# Shaping a nanobody interface with a winged helix-turn-helix protein

The target was a winged helix-turn-helix domain-containing protein from *Streptomyces*: SVGVSSTVRPPLRYGDLELDETTYSVHRAGRTVELTPTEYALLRFLVRNAGRTVPKEQLLRHVWQYEHTPPESTVVETYISYLRRKLAALGPPLITTRRGVGYGLA

The starting binder was a nanobody (VHH): QVQLQESGGGLVQPGGSLRLSCAASGSLSSIDFMGWYRQPPGKQREWVATILTSGITNYADSVKGRFAISRDNAKNTVYLQMNDLKPEDTAVYYCNAYLKKGESWGQGTQVTVSS

Co-folded model of the target and the binder:
């Protein structure tokens, strides 16, 4: 069964965005986007929840493994900003913000 | 906490030009980048152009080569120069800003391209 596990998985896709879950590479419209591991994890979580607005506390729990984070934490906002700028360099703005609710994909 | 005010819309003949302006005020350091969207009559709002604080610009395919986005940092104003206008460019044009903690939108300015 080892040979079965070598089957290439299709990339995770959203519009012109492709995430390779084996190599952790990301492409937008065919061009490489260089992401840190945290930025990749954040993007992957947003793509897996496409069509929904993801609350900040859910992002903290699933991307940063925080169980109890003060409301004043800015780590989510900081990484959304990093990711937004890197993606917007290559195409239309993709990440939406609903103030007081959370983040999603357009 | 960012206010955006668009201006420069109007009526223009096909092939004509307009320059839209978007003046930003408030907590300007919170802005990640700014851009323009438009909403044609009876259609959904669509992206037009983006300008990052680095100066990188991007455009929708439908406007590449005809529209140019630029920024005047001294005036905190983003411009959209629209050349070779076509009837399909008729829309309400909205300026927007992506903020660290939200999004801000202007009220829109009407552009009508009609013979």
């Amino acid at each position: 069964s080892v040979g079965v596990s070598s089957t290439v998985r299709p990339p995770l896709r959203y519009g012109d965005l492709e995430l390779d879950e084996t190599t952790y590479s990301v492409h937008r419209a065919g061009r490489t986007v260089e992401l840190t591991p945290t930025e990749y994890a954040l993007l992957r979580f947003l793509v897996r929840n496409a069509g929904r607005t993801v609350p900040k506390e859910q992002l903290l729990r699933h991307v940063w493994q925080y169980e109890h984070t003060p409301p004043e934490s800015t780590v989510v906002e900081t990484y959304i900003s990093y990711l937004r700028r890197k993606l917007a360099a290559l195409g239309p703005p993709l990440i939406t913000t609903r103030r007081g609710v959370g983040y999603g994909l357009a | 906490q960012v206010q955006l005010q668009e201006s420069g819309g109007g009526l223009v003949q096909p092939g004509g030009s307009l320059r839209l302006s978007c003046a930003a005020s408030g907590s300007l350091s919170s802005i990640d980048f700014m851009g323009w969207y438009r909403q044609p009559p009876g259609k959904q709002r669509e992206w037009v152009a983006t300008i990052l604080t680095s100066g990188i610009t991007n455009y929708a395919d439908s406007v590449k080569g005809r529209f140019a986005i630029s920024r005047d940092n001294a005036k905190n104003t983003v411009y959209l120069q629209m050349n070779d206008l076509k009837p399909e460019d008729t829309a309400v044009y909205y300026c927007n800003a992506y903020l660290k903690k939200g999004e801000s939108w202007g009220q829109g300015t009407q552009v009508t391209v009609s013979s």

The site centred on a target helix bearing E77, S81, R84, R85, A88 and A89, and continued through a loop at G91 to P93 and a strand at I95 to T97 to reach R99. It thus offered positive charges beside small nonpolar residues. Numbering is sequential along each chain and follows no antibody scheme.

All structures and binding changes were computed by a model, and none was measured. Each step made substitutions in the best design so far, called the reference, and was compared with it.

## The centre of the site and CDR3

Step 1 changed Y to L at position 98, in CDR3, where the tyrosine had rested against target R84 and P93. The binder bearing this substitution was predicted to underperform the reference by a wide margin. It could not be placed reliably on the target, suggesting that leucine was a poor replacement for the broad aromatic ring.

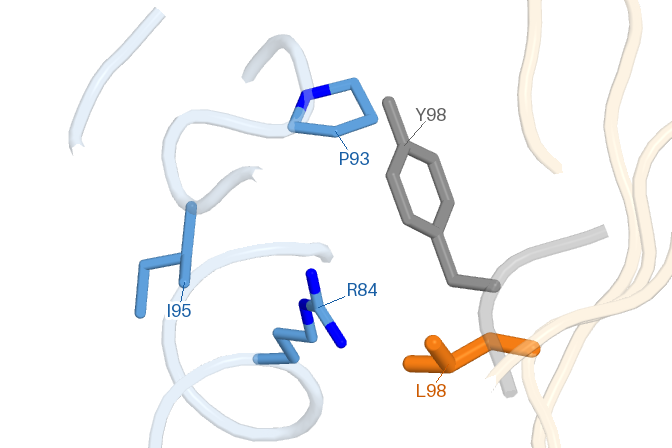
Y to L at position 98 near target R84, P93 and I95, with the old side chain in gray, the new in orange and target residues in blue. Each close-up shows one of several predicted models, with close polar atoms joined by dashes; the text counts only contacts that most of the models share.

Step 2 combined F to N at position 33, in CDR1, with Y to R at position 98. Both rings had touched target R84 and P93, and F33 also met target A88. In this variant, the modelled interaction was strongly disfavoured. No dependable complex emerged; lost nonpolar packing or a new positive charge near target R84 could have been responsible.

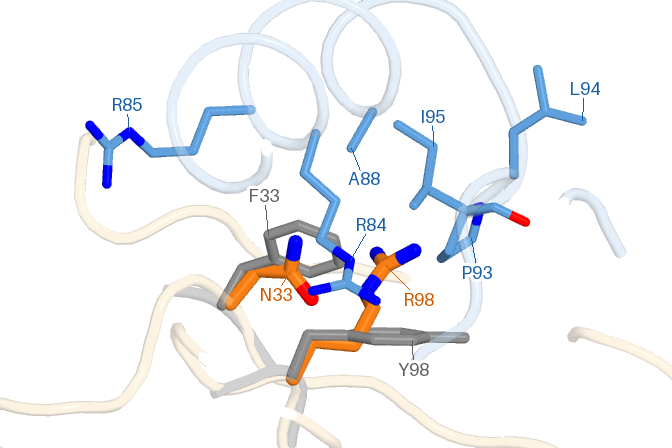
F to N at position 33 and Y to R at position 98, overlaid on the earlier pose near target R84, A88 and P93.

Step 3 changed K to P at position 100, where the lysine had lain near the similarly charged target R85. The substitution was expected to raise affinity, and it was carried forward. The proline lay against target E77 and made a backbone hydrogen bond to target Y103, although binder K101 lost its hydrogen bond to target R99, and binder E103 its salt bridge to target R84. Relief of repulsion and a stiffer loop plausibly outweighed those losses.

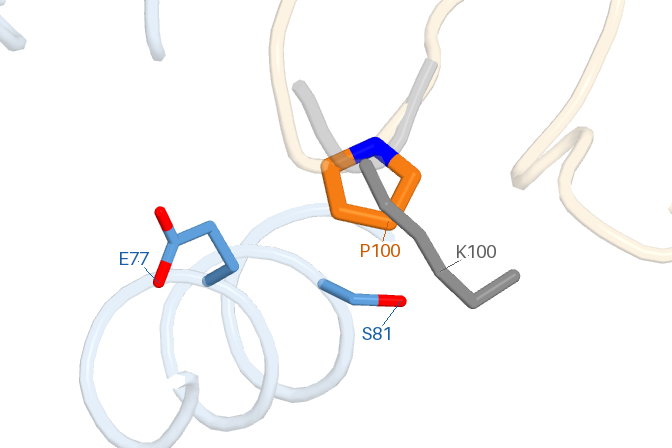
K to P at position 100, with target E77 and S81.

Step 4 paired D to W at position 32 with Y to V at position 98. The aspartate had formed a hydrogen bond to target S81 and a salt bridge to target R85, while the tyrosine covered target R84 and P93. With both introduced, the computed verdict was severe impairment. The binder's placement was uncertain, so the loss of the charge could not be separated from the loss of the tyrosine ring.

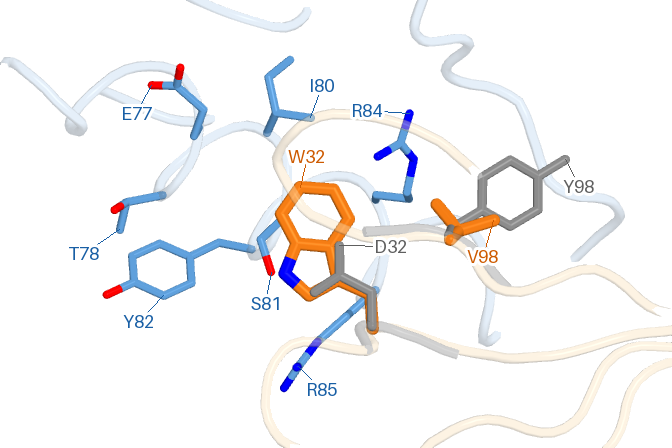
D to W at position 32 and Y to V at position 98, overlaid on the earlier pose near target S81, R84 and R85.

## The helix and its flanks

Step 5 introduced N to T at position 58, in CDR2, and G to E at position 102, in CDR3. The asparagine had hydrogen-bonded to the backbone of target A88 and A89, and the glycine had only grazed target T97 and R99. This binder outperformed the reference in the prediction and replaced it. T58 sat against target A89, and E102 formed a salt bridge with target R99. Either substitution could have supplied the gain.

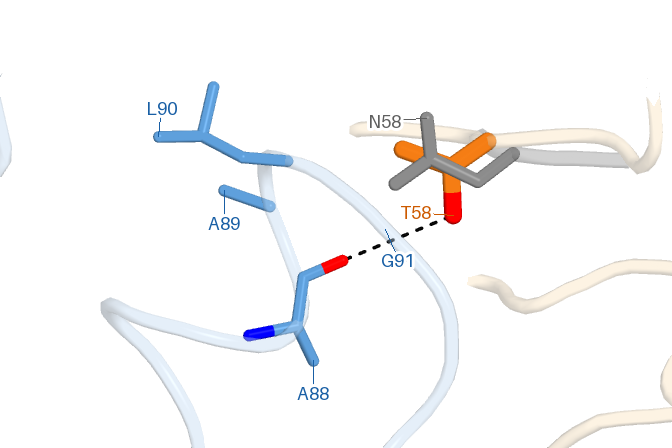
N to T at position 58, with target A88, A89, L90 and G91.

Step 6 changed F to E at position 33 and E to D at position 102. The phenylalanine had contacted target R84, R85, A88 and P93, and the glutamate had paired with target R99. Interaction was predicted to be heavily disfavoured, and no reliable arrangement was found. Burying a charge in place of the ring was a plausible cause, even beside arginines, though the shorter acid at 102 may have contributed.

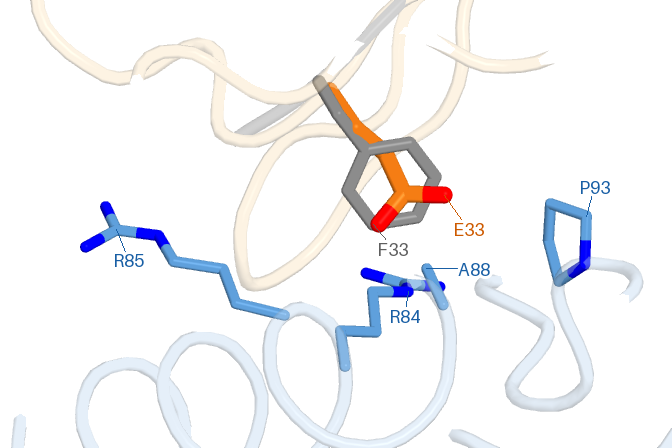
F to E at position 33, overlaid on the earlier pose near target R84, R85, A88 and P93.

Step 7 combined D to Y at position 32, the partner of target S81 and R85, with I to V at position 56, which had touched target A89. The pair was expected to lower affinity sharply. The complex was too uncertain to interpret, but as in step 4, removing the acid facing target R85 may have been costly.

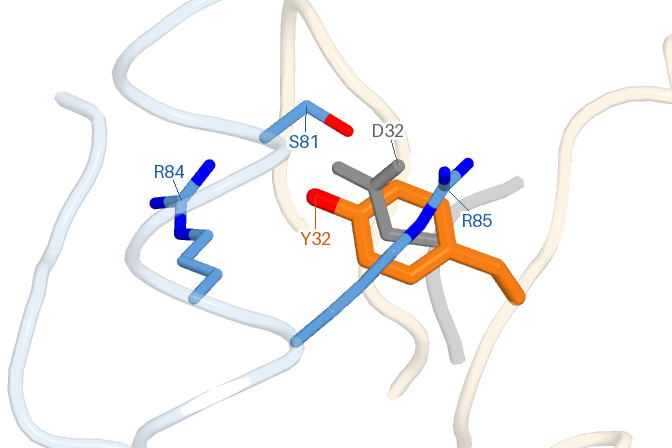
D to Y at position 32, with target S81, R84 and R85.

Step 8 changed L to I at position 52, a CDR2 residue lying on target A88 and A89. The predicted verdict for binding was impairment. Isoleucine reached the same alanines, so the contacts did not explain the decline.

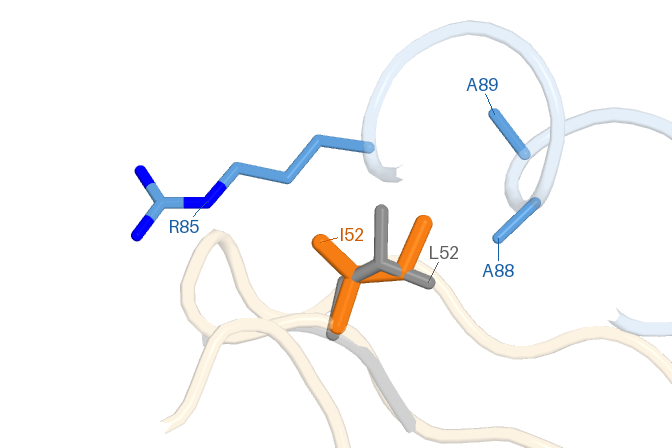
L to I at position 52, with target R85, A88 and A89.

## The strand and the alanine patch

Step 9 changed E to S at position 102, the salt-bridge partner of target R99. In the model, this binder performed much like the reference, which was retained. Serine still lay against target R99 without the charge pairing. The gain in step 5 therefore probably owed more to T58, or to replacing a flexible glycine, than to the salt bridge.

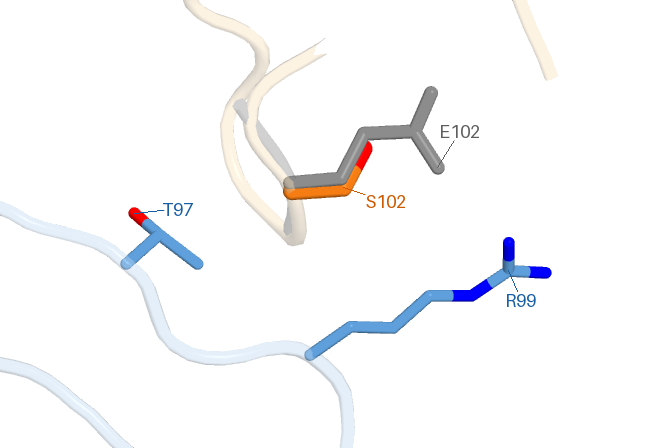
E to S at position 102, with target T97 and R99.

Step 10 changed E to P at position 103. In the reference, this glutamate had recovered its salt bridge to target R84, lay along target T96 and T97, and hydrogen-bonded to the latter's backbone. The computed interaction was strongly disfavoured. Proline merely brushed target T97; lacking both a charge and a backbone NH, it probably could not hold this end of CDR3 against the target.

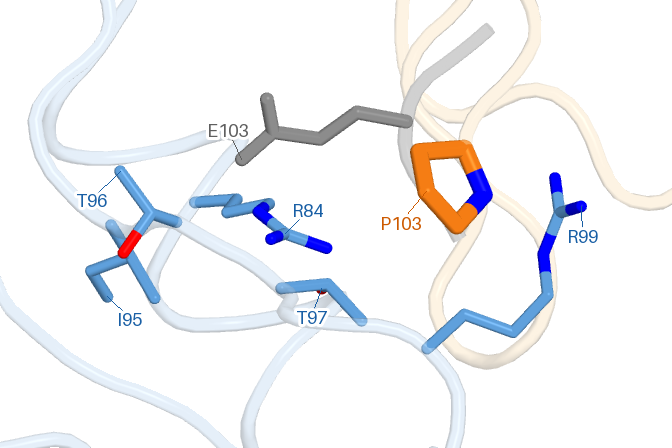
E to P at position 103, with target R84, T96 and T97.

Step 11 changed L to V at position 52, over target A88 and A89. The substitution was expected to lower affinity greatly. Valine kept only the contact with target A88 and appeared too short to span the patch. Together with step 8, this suggested that branching close to the backbone also fitted poorly in this reference.

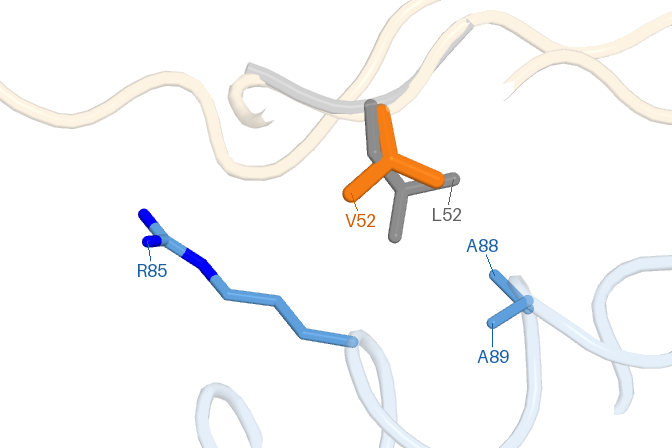
L to V at position 52, with target R85, A88 and A89.

Step 12 changed I to T at position 56, which had leaned on target A89. The modelled verdict was essentially no change, and the reference stood. Threonine made no persistent contact, implying that the isoleucine's packing mattered little and that position 32 was the likelier source of the loss in step 7.

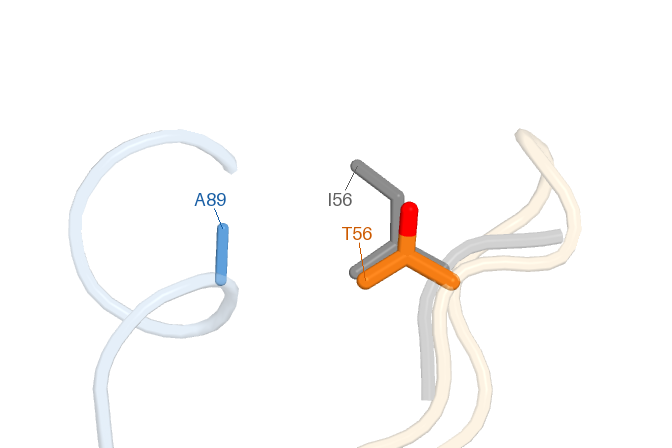
I to T at position 56, with target A89.

## Packing along the helix

Step 13 joined D to L at position 32 with Y to M at position 98. The aspartate had engaged target S81 and R85, and the tyrosine target R84 and P93. The resulting binder was predicted to fall far below the reference. L32 touched target S81, R84 and R85 without polar bonds, and M98 reached only target R84. Binder L99, P100 and E102 also lost contacts, suggesting that the pair had unsettled CDR3.

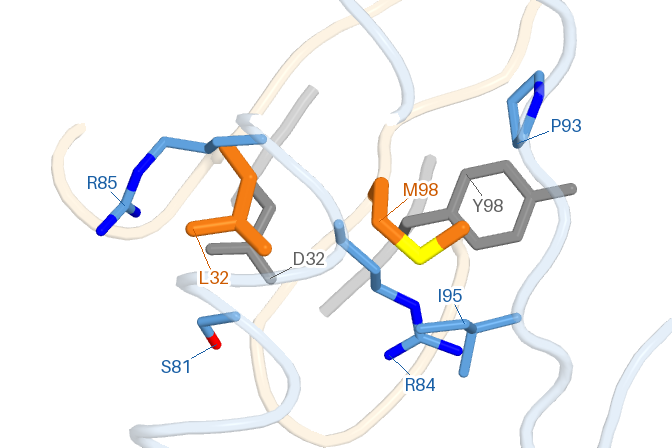
D to L at position 32 and Y to M at position 98, with target S81, R84, R85 and P93.

Step 14 combined F to L at position 33 with L to I at position 52. The phenylalanine had covered target R84, R85, A88 and P93, and the leucine target A88 and A89. Interaction was predicted to be favoured, and the variant became the reference. L33 gave up only target R85, which binder I52 and T53 now touched, while binder E102 and E103 lost some packing. Since I52 alone had been unfavourable in step 8, the smaller residue at 33 may have made room for it or outweighed its cost; L33 was never tried alone.

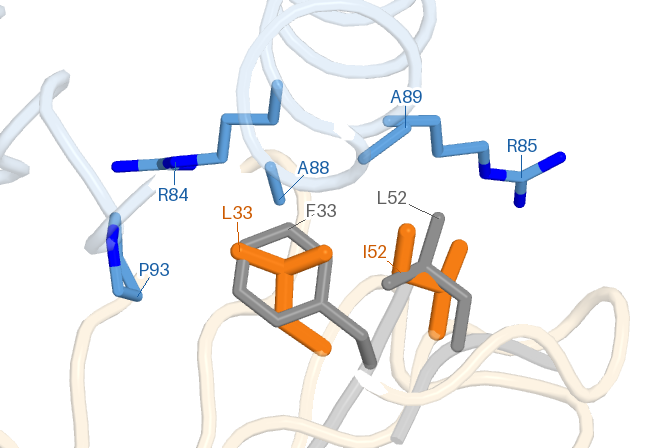
F to L at position 33 and L to I at position 52, with target R84, R85, A88, A89 and P93.

Step 15 changed T to N at position 58 and E to G at position 102. The threonine had touched target A89 and hydrogen-bonded to the backbone of target A88, while the glutamate paired with target R99. These reversions were expected to lower affinity. N58 regained its original hydrogen bonds, but neither G102 nor binder Q1 now reached target R99. The result agreed with step 5, again without separating the positions.

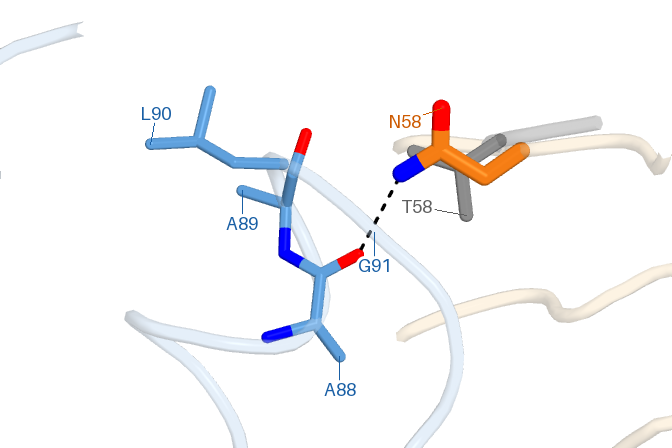
T to N at position 58, with target A88, A89, L90 and G91.

Step 16 paired T to N at position 58, facing target A88 and A89, with Y to E at position 98, facing target R84 and P93. The computed verdict was severe impairment. N58 bonded to the backbone of the alanines, and binder E98 and D32 formed salt bridges with target R84. However, binder W47 lost target G91, and binder I52 lost target R85 and A88. The added charge pairing apparently could not repay the lost packing.

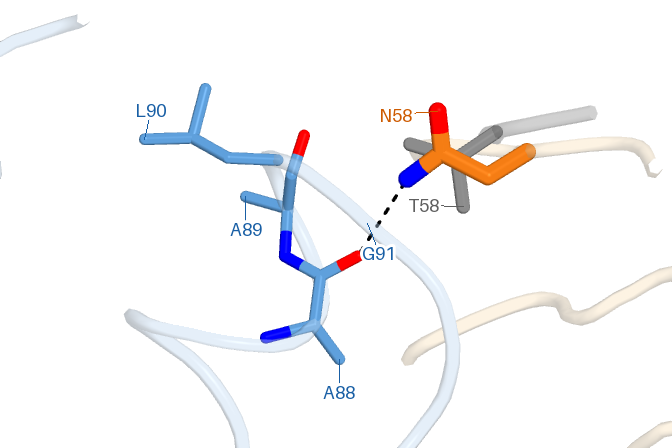
T to N at position 58, beside target residues A88 to G91.

## The assembled interface

The best design was that of step 14, predicted to bind far better than the start and with a confidently modelled interface: QVQLQESGGGLVQPGGSLRLSCAASGSLSSIDLMGWYRQPPGKQREWVATIITSGITTYADSVKGRFAISRDNAKNTVYLQMNDLKPEDTAVYYCNAYLPKEESWGQGTQVTVSS

It differed from the starting binder in carrying L33, I52, T58, P100 and E102.

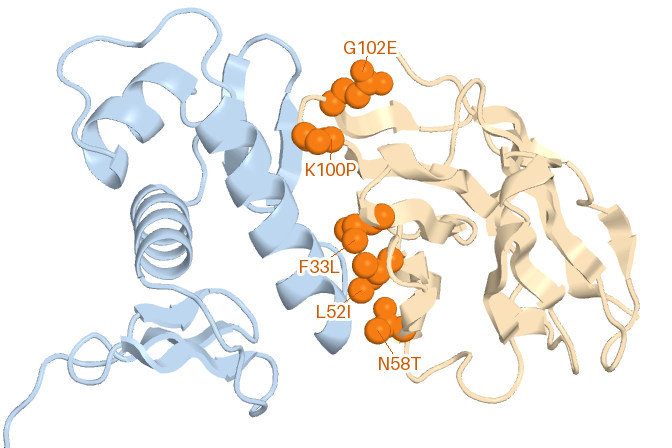
The final complex, with the target in pale blue, the binder in pale orange and the substituted side chains as orange spheres.

The predictions favoured a binder that covered target R84, A88, A89 and P93 with well-fitted nonpolar surface: tyrosine at 98, W47 against the target loop, and matched hydrophobic residues at 33 and 52, best as leucine with isoleucine. Around this core they favoured aspartate at 32 for target S81 and R85, proline over lysine at 100, and glutamate over proline at 103 beside the target strand. Threonine at 58 was favoured together with glutamate at 102, although serine served about as well at 102, and position 56 tolerated threonine.

The predictions argued against a positive charge near the helix arginines, valine at 52, and isoleucine at 52 while F33 remained. Polar residues at 33 and replacements of D32 also fared badly, though only combined substitutions tested them. Every variant lacking Y98 was predicted to bind far worse, even one that gained salt bridges.